The target is the bacterial twitching motility protein PilT.

Target sequence: MLLLDTHVLVWLDEGSHRLGANALQAIIESLPAGQLGVATISFWEIAMLIEKNRLTMQTALDVWRSDLLQAGLVEFPLQGTTALRAGQLQMFHGDPADRIIVATAIENGATLVTADEKILSWVPLQQKIDARL

Starting nanobody, numbered sequentially along its chain: AVQLQASGGGFVQPGGSLRLSCAASGFTGELTRDGWFRQAPGKEREFVSSILSNSDITNYADSVKGRFTISRDNSKNTVYLQMNSLRAEDTATYYCAKADGLTFYRRNLYWGQGTQVTVSS

A model of the two together, with the target as the first chain:
């Protein structure tokens, strides 16, 4: 099971070359098995980026989300236990959304695909893939 | 350049069947989504069906579920739409589309020329 960080979802959707070949291959292999997911908080982050004019979307965000799920992405809802774990991560200096995504990966035993150095350098998260590689 | 050629339209009686084909060339993406859309006169283009290039994940509009089947032959780089139990309301110009990525709404979306389907007595 792979869990995509928010920027990785955006890179994948855009066909961005910033998404590395190793990460892309893992994503392509996971999708047919229903083993590619995204956290609900990532859609909140994307909505905020659009509100701040840091991301442009030509289609209503809810239509885009529905189309992604129809393509086979699994959405992991934010559970109360996940929220508590996110608040309790030790020595992790990420913002609230990063903490929630990391906690989602841990609670679901998923491998987090990310280019965020704060997440990649955080030792307690064992299952991770550098999205740039 | 990417080219999509849709074919297989025609006239058919209600309850009949047609098979549409969409042959693609010039496409190099590893993760693509193929689809069919249709547009009746005076109406907006609407989604009909889609299939993800590297899996068996398929989607259908509610109006065609159980009657239409999308499939793919990768050796011919061709996507098919089998249309059964056709109704007058299925009358439209049918367009194939190919998206470079997971969605039809964010990245390069390539369209074939339409093929006419007419369902009438």
């Amino acid at each position: 099971m792979l869990l995509l960080d928010t920027h990785v979802l955006v890179w994948l959707d855009e066909g961005s070359h910033r998404l590395g070949a190793n990460a892309l291959q893992a994503i392509i292999e996971s999708l047919p098995a229903g083993q590619l997911g995204v956290a609900t908080i990532s859609f909140w982050e994307i909505a905020m980026l659009i509100e701040k004019n840091r991301l442009t979307m030509q289609t209503a965000l809810d239509v885009w989300r529905s189309d992604l799920l129809q393509a086979g992405l699994v959405e992991f809802p934010l559970q109360g236990t996940t929220a508590l774990r996110a608040g309790q991560l030790q020595m992790f200096h990420g913002d609230p959304a990063d903490r929630i995504i990391v906690a989602t990966a841990i609670e679901n035993g998923a491998t987090l695909v990310t280019a965020d150095e704060k997440i990649l350098s955080w030792v307690p998260l064992q299952q991770k893939i550098d999205a740039r590689l | 350049a990417v080219q999509l050629q849709a074919s297989g339209g025609g006239f058919v009686q209600p309850g009949g069947s047609l098979r549409l084909s969409c042959a693609a060339s010039g496409f190099t993406g590893e993760l693509t989504r193929d689809g069919w859309f249709r547009q009746a006169p005076g109406k907006e283009r609407e989604f009909v069906s889609s299939i993800l290039s590297n899996s068996d994940i398929t989607n259908y509009a509610d109006s065609v579920k159980g009657r239409f089947t999308i499939s793919r032959d990768n050796s011919k780089n061709t996507v098919y739409l089998q249309m059964n139990s056709l109704r007058a309301e299925d009358t439209a110009t049918y367009y194939c589309a190919k998206a470079d990525g997971l969605t039809f709404y964010r990245r390069n979306l390539y369209w074939g020329q339409g093929t006419q389907v007419t369902v009438s007595s």

All structures and outcomes here are computed predictions, and none has been tested by experiment.

## Step 1: position 103

The binder's Thr103, in CDR3, hydrogen-bonds to the target's Asp13 and rests against its Trp64, Asp67 and Leu68. What follows from editing threonine 103 to tryptophan?

The modelled interaction gets weaker, and the edit is dropped. No reliable pose emerges, but the indole is probably too bulky for this spot, and it lacks threonine's hydroxyl.

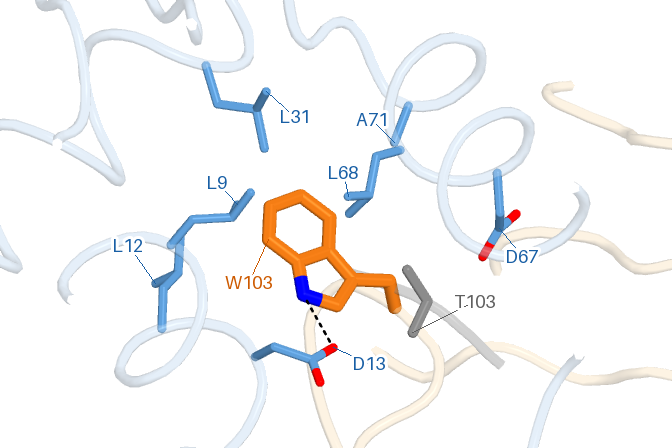
Threonine 103 to tryptophan, with the old side chain gray, the new one orange, and target residues including Asp13, Asp67 and Leu68 blue. The close-ups each come from a single predicted structure, whose polar contacts are dashed; the text counts only contacts that most of the models share.

## Step 2: positions 103 and 106

The binder's Arg106 shares the target's Asp13 with Thr103. On the target it forms salt bridges to Asp13 and Glu14, bonds to the Thr56 backbone, and touches Met57 and Trp64. How do threonine 103 to tyrosine and arginine 106 to leucine fare together?

They give a poorer predicted binder with an uncertain placement, so the starting design stays. Crowding at 103 or lost polar contacts at either position could be responsible.

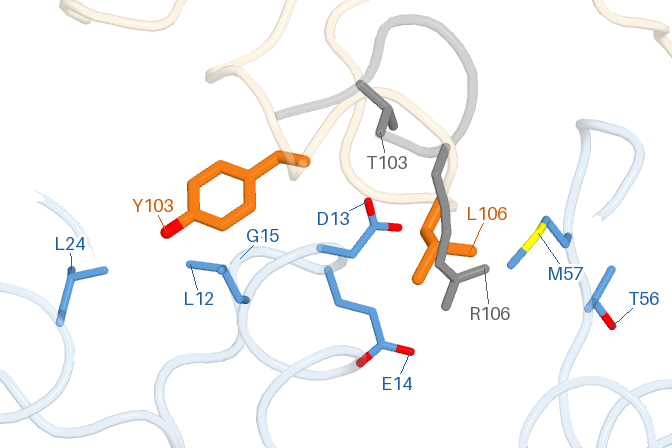
Threonine 103 to tyrosine and arginine 106 to leucine, near the target's Asp13, Glu14 and Thr56.

## Step 3: position 57

In CDR2, the binder's Ile57 leans on the target's Ala71. What does isoleucine 57 to tyrosine do?

The modelled interaction is about the same, and isoleucine stays. Tyrosine touches the target's Ala71 and Gly72, and the binder's Glu30 meets the target's Ile28. However, the binder's Asn59 loses its hydrogen bond to the target's Gln70 backbone, so gains and losses may cancel.

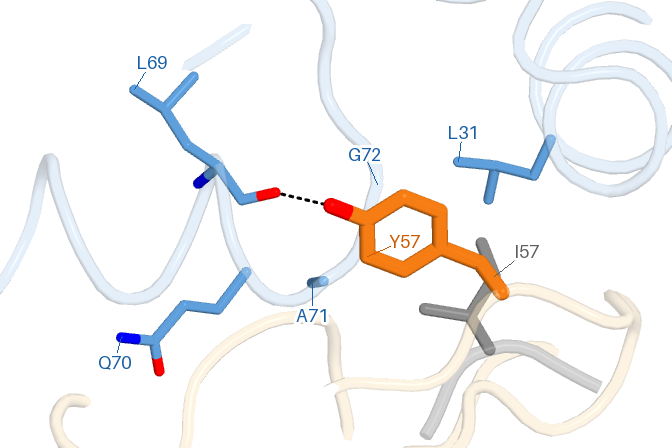
Isoleucine 57 to tyrosine, beside the target's Gln70, Ala71 and Gly72.

## Step 4: positions 104 and 105

The backbone of the binder's Phe104 bonds to the target's Asp67, while the binder's Tyr105 covers the target's Thr59, Val63 and Asp67. What comes of phenylalanine 104 to leucine with tyrosine 105 to leucine?

The variant is a poorer predicted binder and is set aside. Its contacts cannot be assigned with confidence. At least one of these positions may need the broad face of a ring.

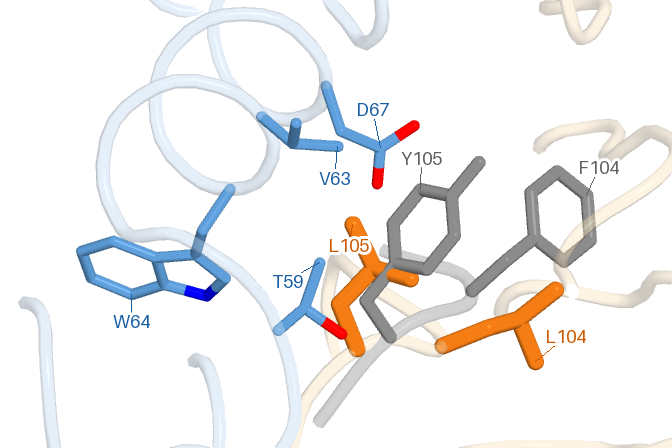
Phenylalanine 104 to leucine and tyrosine 105 to leucine, with the target's Thr59, Val63 and Asp67.

## Step 5: position 103

The binder's Thr103 contacts two acidic target residues, Asp13 and Asp67. How does threonine 103 to arginine turn out?

The modelled interaction weakens, so threonine remains. There is no dependable pose to inspect, but arginine's length plausibly costs more than its positive charge could gain.

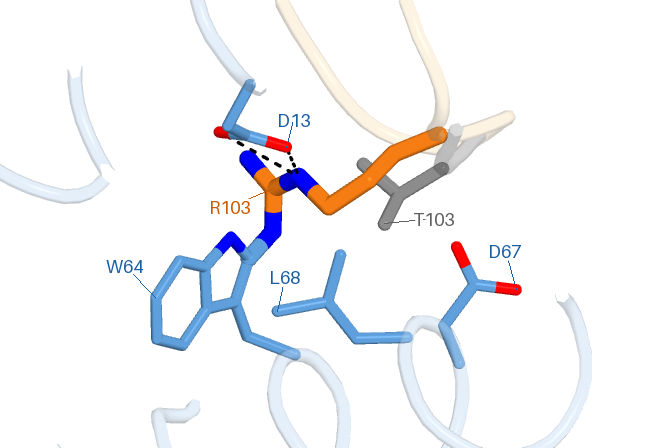
Threonine 103 to arginine, among the target's Asp13, Trp64, Asp67 and Leu68.

## Step 6: position 33

In CDR1, the binder's Arg33 makes a salt bridge to the target's Asp67, bonds to that residue's backbone, and touches the target's Ala71. What is the effect of arginine 33 to tyrosine?

This makes a poorer predicted binder, which is not kept. Its position on the target is unresolved. Neutral tyrosine cannot form the salt bridge, a likely cause.

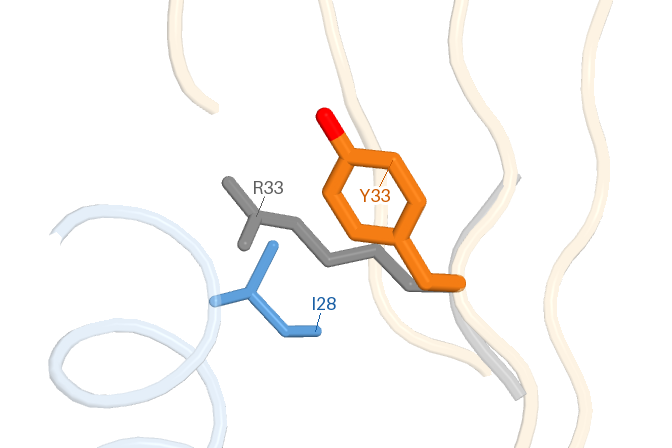
Arginine 33 to tyrosine near the target's Ile28, with the old binder laid onto the new pose.

## Step 7: positions 52 and 106

The binder's Leu52 touches the target's Leu31, and the binder's Arg106 pairs with the target's Asp13 and Glu14. What happens with leucine 52 to isoleucine and arginine 106 to glycine?

The modelled interaction gets stronger, and this becomes the best design so far. Ile52 sits against the target's Ala71, while Gly106 only grazes the target's Asp13 and Gln58. The binder's Thr103 adds packing and a backbone hydrogen bond to Asp13, and the binder's Leu31 reaches the target's Ile28. Removing arginine may let CDR3 settle closer despite the lost salt bridges, though either edit could account for the gain.

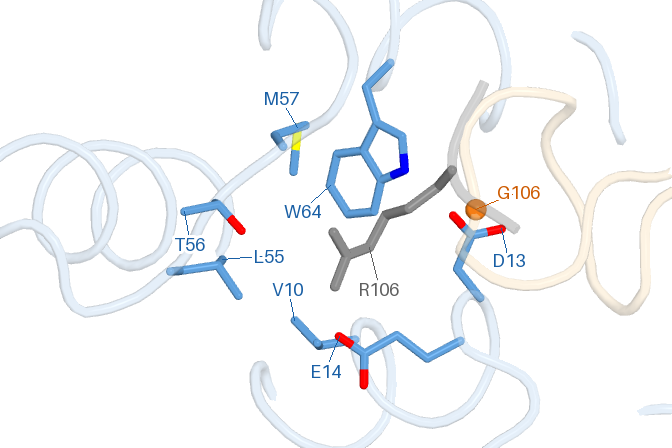
Arginine 106 to glycine, near the target's Asp13, Glu14, Thr56 and Trp64.

## Step 8: positions 33 and 103

The binder's Arg33 and Thr103 both contact the target's Asp67, and Thr103 also holds the target's Asp13. Where do arginine 33 to tyrosine and threonine 103 to glycine lead?

The result is a far poorer predicted binder than the best design so far, and both edits are discarded. No trustworthy pose is found. Losing a salt bridge along with threonine's hydroxyl and packing probably strips the site of key anchors.

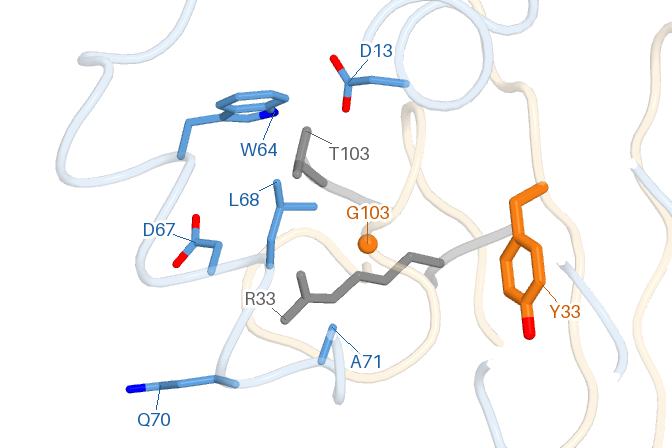
Arginine 33 to tyrosine and threonine 103 to glycine, with the target's Asp13, Trp64 and Asp67.

## Step 9: positions 57 and 104

The binder's Ile57 now touches the target's Leu31 and Ala71, and the binder's Phe104 keeps its backbone bond to the target's Asp67. What results from isoleucine 57 to threonine plus phenylalanine 104 to glutamate?

The modelled interaction becomes much weaker, so neither is retained. The pose is uncertain, but glutamate may be repelled by Asp67, and threonine offers less nonpolar surface than isoleucine.

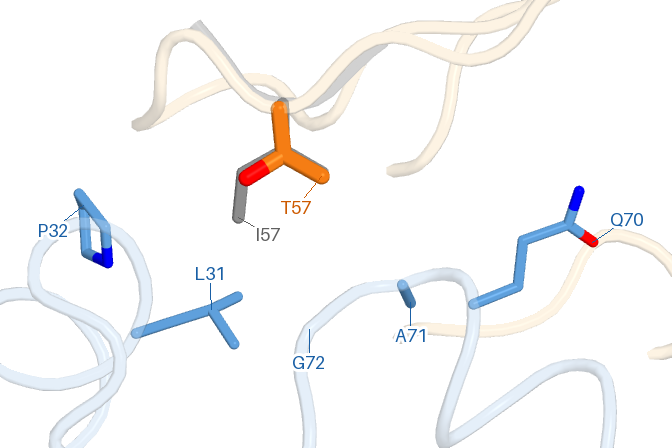
Isoleucine 57 to threonine, beside the target's Leu31, Pro32 and Ala71.

## Step 10: positions 105 and 106

The binder's Tyr105 lies over the target's Thr59, Val63 and Asp67, while the binder's Gly106 makes little contact. How does the design respond to tyrosine 105 to phenylalanine and glycine 106 to threonine?

It is a better predicted binder, and both edits carry forward. Phe105 covers the same target residues, suggesting that tyrosine's hydroxyl is dispensable. Thr106 touches the target's Asp13 and hydrogen-bonds to its backbone. That bond may help, although the two edits' effects cannot be separated.

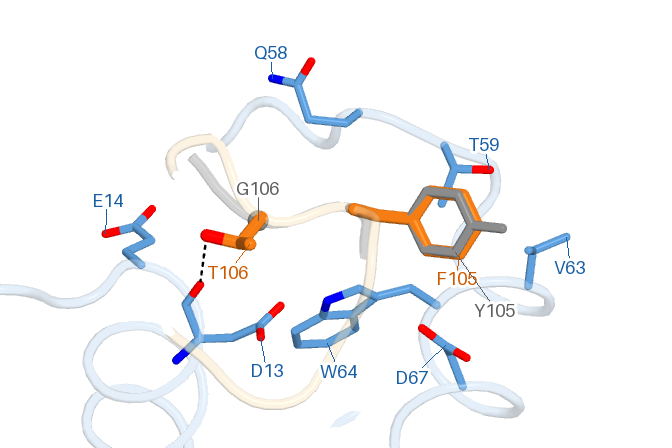
Tyrosine 105 to phenylalanine and glycine 106 to threonine, with the target's Asp13, Thr59, Val63 and Asp67.

## Step 11: position 33

The binder's Arg33 still engages both the side chain and the backbone of the target's Asp67. What does arginine 33 to isoleucine bring?

A much weaker modelled interaction follows, and arginine stays. The binder cannot be placed reliably. Since tyrosine also does poorly here, the position probably depends on arginine's charge and reach.

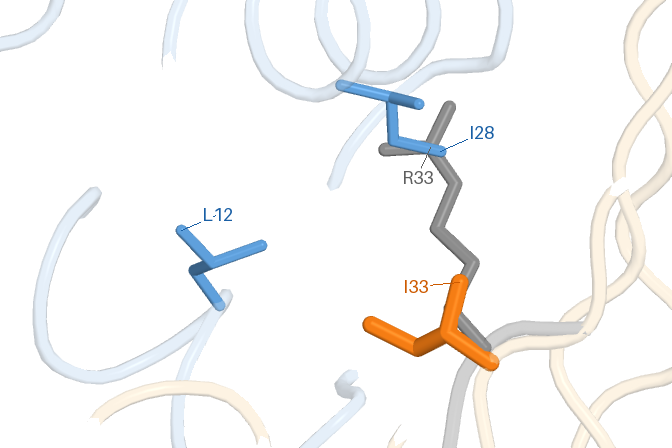
Arginine 33 to isoleucine near the target's Leu12 and Ile28, with the old binder overlaid on the new pose.

## Step 12: positions 31 and 108

The binder's Leu31 nestles against the target's Leu12 and Ile28, and the binder's Asn108 bonds to the backbone of the target's Glu14. How do leucine 31 to asparagine and asparagine 108 to glutamine fare?

The pair yields a far poorer predicted binder and is dropped. With no clear pose, the reasons are tentative: a polar amide may suit the nonpolar patch badly, and glutamine's extra length may misplace the hydrogen bond.

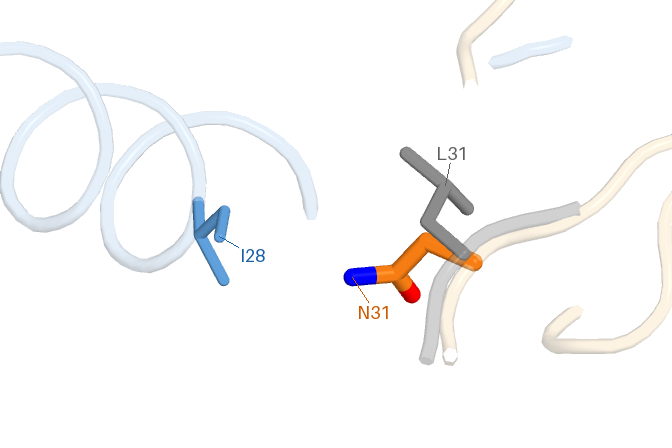
Leucine 31 to asparagine near the target's Ile28, with the old binder superimposed on the new pose.

## Step 13: positions 104 and 105

The binder's Phe104 and Phe105 meet the target's Asp67, and Phe105 also covers the target's Thr59 and Val63. What follows phenylalanine 104 to asparagine with phenylalanine 105 to isoleucine?

The modelled interaction gets far weaker, so both rings stay. As with the leucine pair, no convincing pose appears, again suggesting that at least one aromatic side chain matters here.

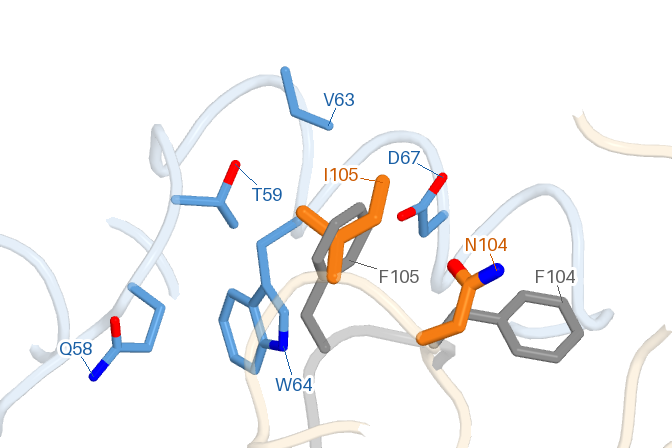
Phenylalanine 104 to asparagine and phenylalanine 105 to isoleucine, by the target's Thr59, Val63 and Asp67.

## Step 14: positions 31 and 107

The binder's Leu31 spans the target's Leu12 and Ile28, while the binder's Arg107 forms a salt bridge with the target's Glu14. What about leucine 31 to valine and arginine 107 to histidine?

This variant is a poorer predicted binder and is not adopted. Val31 keeps Ile28 but loses Leu12, and His107 trades the salt bridge for contact with the target's Gln58. Both shorter side chains seem to lack reach, and a new contact between the binder's Asn54 and the target's Ile28 apparently does not compensate.

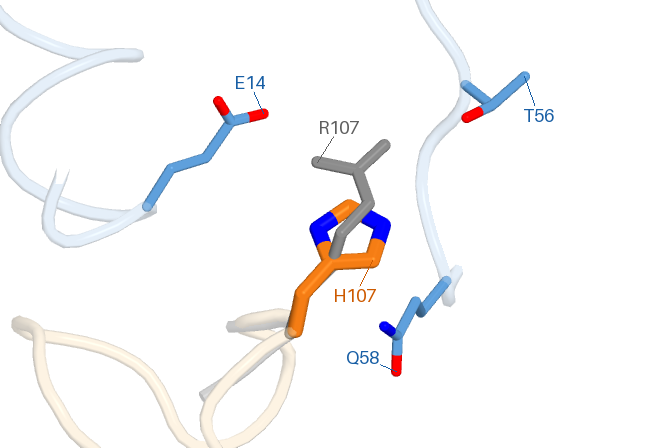
Arginine 107 to histidine, with the target's Glu14, Thr56 and Gln58.

## Step 15: positions 103 and 105

The binder's Thr103 fits among the target's Asp13, Trp64, Asp67 and Leu68, and the binder's Phe105 rests on the target's Thr59, Val63 and Asp67. What comes of threonine 103 to serine and phenylalanine 105 to serine?

The modelled interaction is weaker, and the best design so far stands. Ser103 bonds to Asp13 and Trp64 but keeps its packing only with Asp67. Ser105 bonds to Thr59 and touches Trp64, leaving Val63 and Asp67. The binder's Leu102 also loses the target's Leu12, Asp13 and Leu68. The added hydrogen bonds seem a poor exchange for nonpolar packing.

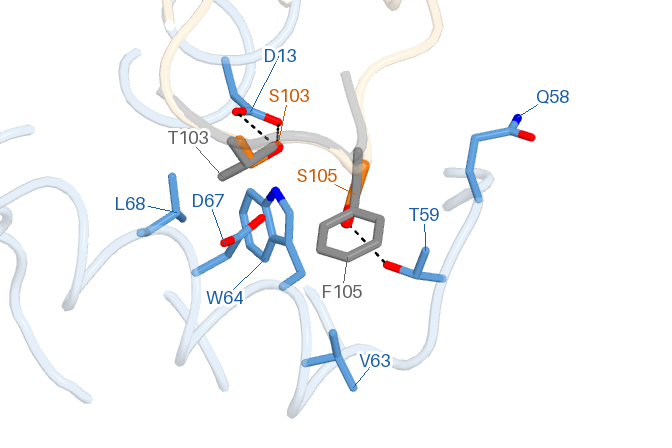
Threonine 103 to serine and phenylalanine 105 to serine, among the target's Asp13, Thr59, Trp64 and Asp67.

## Step 16: position 29

The binder's Gly29, in CDR1, has no lasting contact with the target. What does glycine 29 to phenylalanine do?

The modelled interaction gets stronger, and the edit joins the best design so far. The ring lies against the target's Leu12, Gly15 and Leu24. The binder's Asp100 also reaches Gly15, while its Thr106 loses packing against the target's Asp13. Covering more nonpolar surface is the likely benefit.

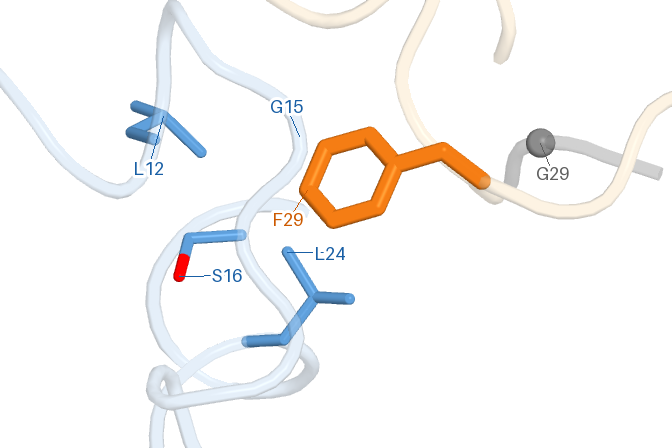
Glycine 29 to phenylalanine, beside the target's Leu12, Gly15 and Leu24.

## Step 17: position 102

The binder's Leu102 touches the target's Leu12, Leu68 and Ala71, and its backbone bonds to the target's Asp13. How does leucine 102 to methionine compare?

It is about as good a predicted binder, so leucine remains. Methionine keeps those contacts and adds the target's Leu31 and Leu73. The contacts alone do not explain why this brings no gain.

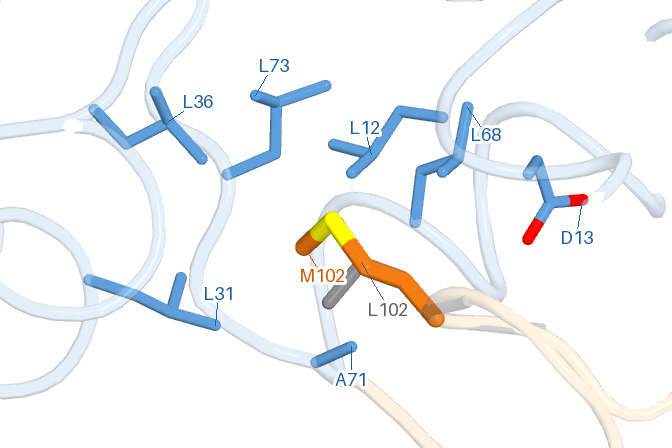
Leucine 102 to methionine, among the target's Leu12, Leu31, Leu68, Ala71 and Leu73.

## Step 18: positions 103 and 104

The binder's Thr103 bonds to the target's Asp13 and touches its Trp64, Asp67 and Leu68, while the binder's Phe104 bonds to Asp67 through its own backbone. What happens with threonine 103 to tyrosine and phenylalanine 104 to tyrosine?

The design is a far poorer predicted binder, and neither edit is kept. Tyr103 retains only a backbone-to-backbone bond with Asp13, and Tyr104 takes over Trp64, Asp67 and Leu68. The binder's Arg33 and Asn59 lose their bonds to the target's backbone, and its Asp100 leaves the target's Gly15. Extra bulk may shift the loop and disturb its neighbours.

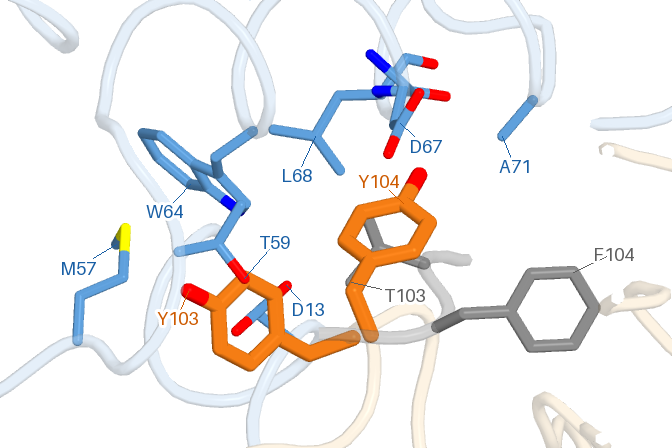
Threonine 103 to tyrosine and phenylalanine 104 to tyrosine, with the target's Asp13, Trp64, Asp67 and Leu68.

## The final design

The best design overall comes from step 16. It carries glycine 29 to phenylalanine, leucine 52 to isoleucine, tyrosine 105 to phenylalanine and arginine 106 to threonine. It is a far better predicted binder than the start, and its interface is modelled with moderate confidence.

Final sequence: AVQLQASGGGFVQPGGSLRLSCAASGFTFELTRDGWFRQAPGKEREFVSSIISNSDITNYADSVKGRFTISRDNSKNTVYLQMNSLRAEDTATYYCAKADGLTFFTRNLYWGQGTQVTVSS

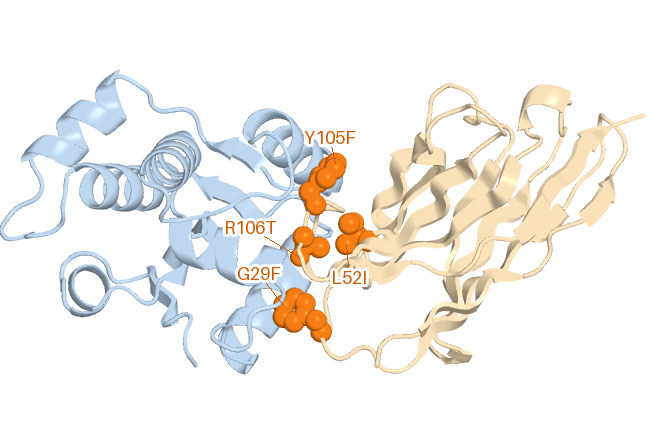
The whole final complex, with the target pale blue, the binder pale orange, and side chains that differ from the start as orange spheres.

## What PilT wants from a binder

The predictions favor arginine at binder position 33, paired with the target's Asp67, and a compact threonine at 103, bonded to the target's Asp13. Around these they favor nonpolar cover: phenylalanine at 29 and leucine at 31 over the target's Leu12, Leu24 and Ile28, and leucine or methionine at 102. Isoleucine at 52 and isoleucine or tyrosine at 57 suit the target's Ala71.

Paired edits give less certain support for that leucine at 31, rings at 104 and 105, a small residue such as threonine at 106, arginine at 107 and asparagine at 108.

The predictions argue against bulky side chains at 103, uncharged replacements at 33, removing both rings at 104 and 105, and trading nonpolar packing for small polar groups.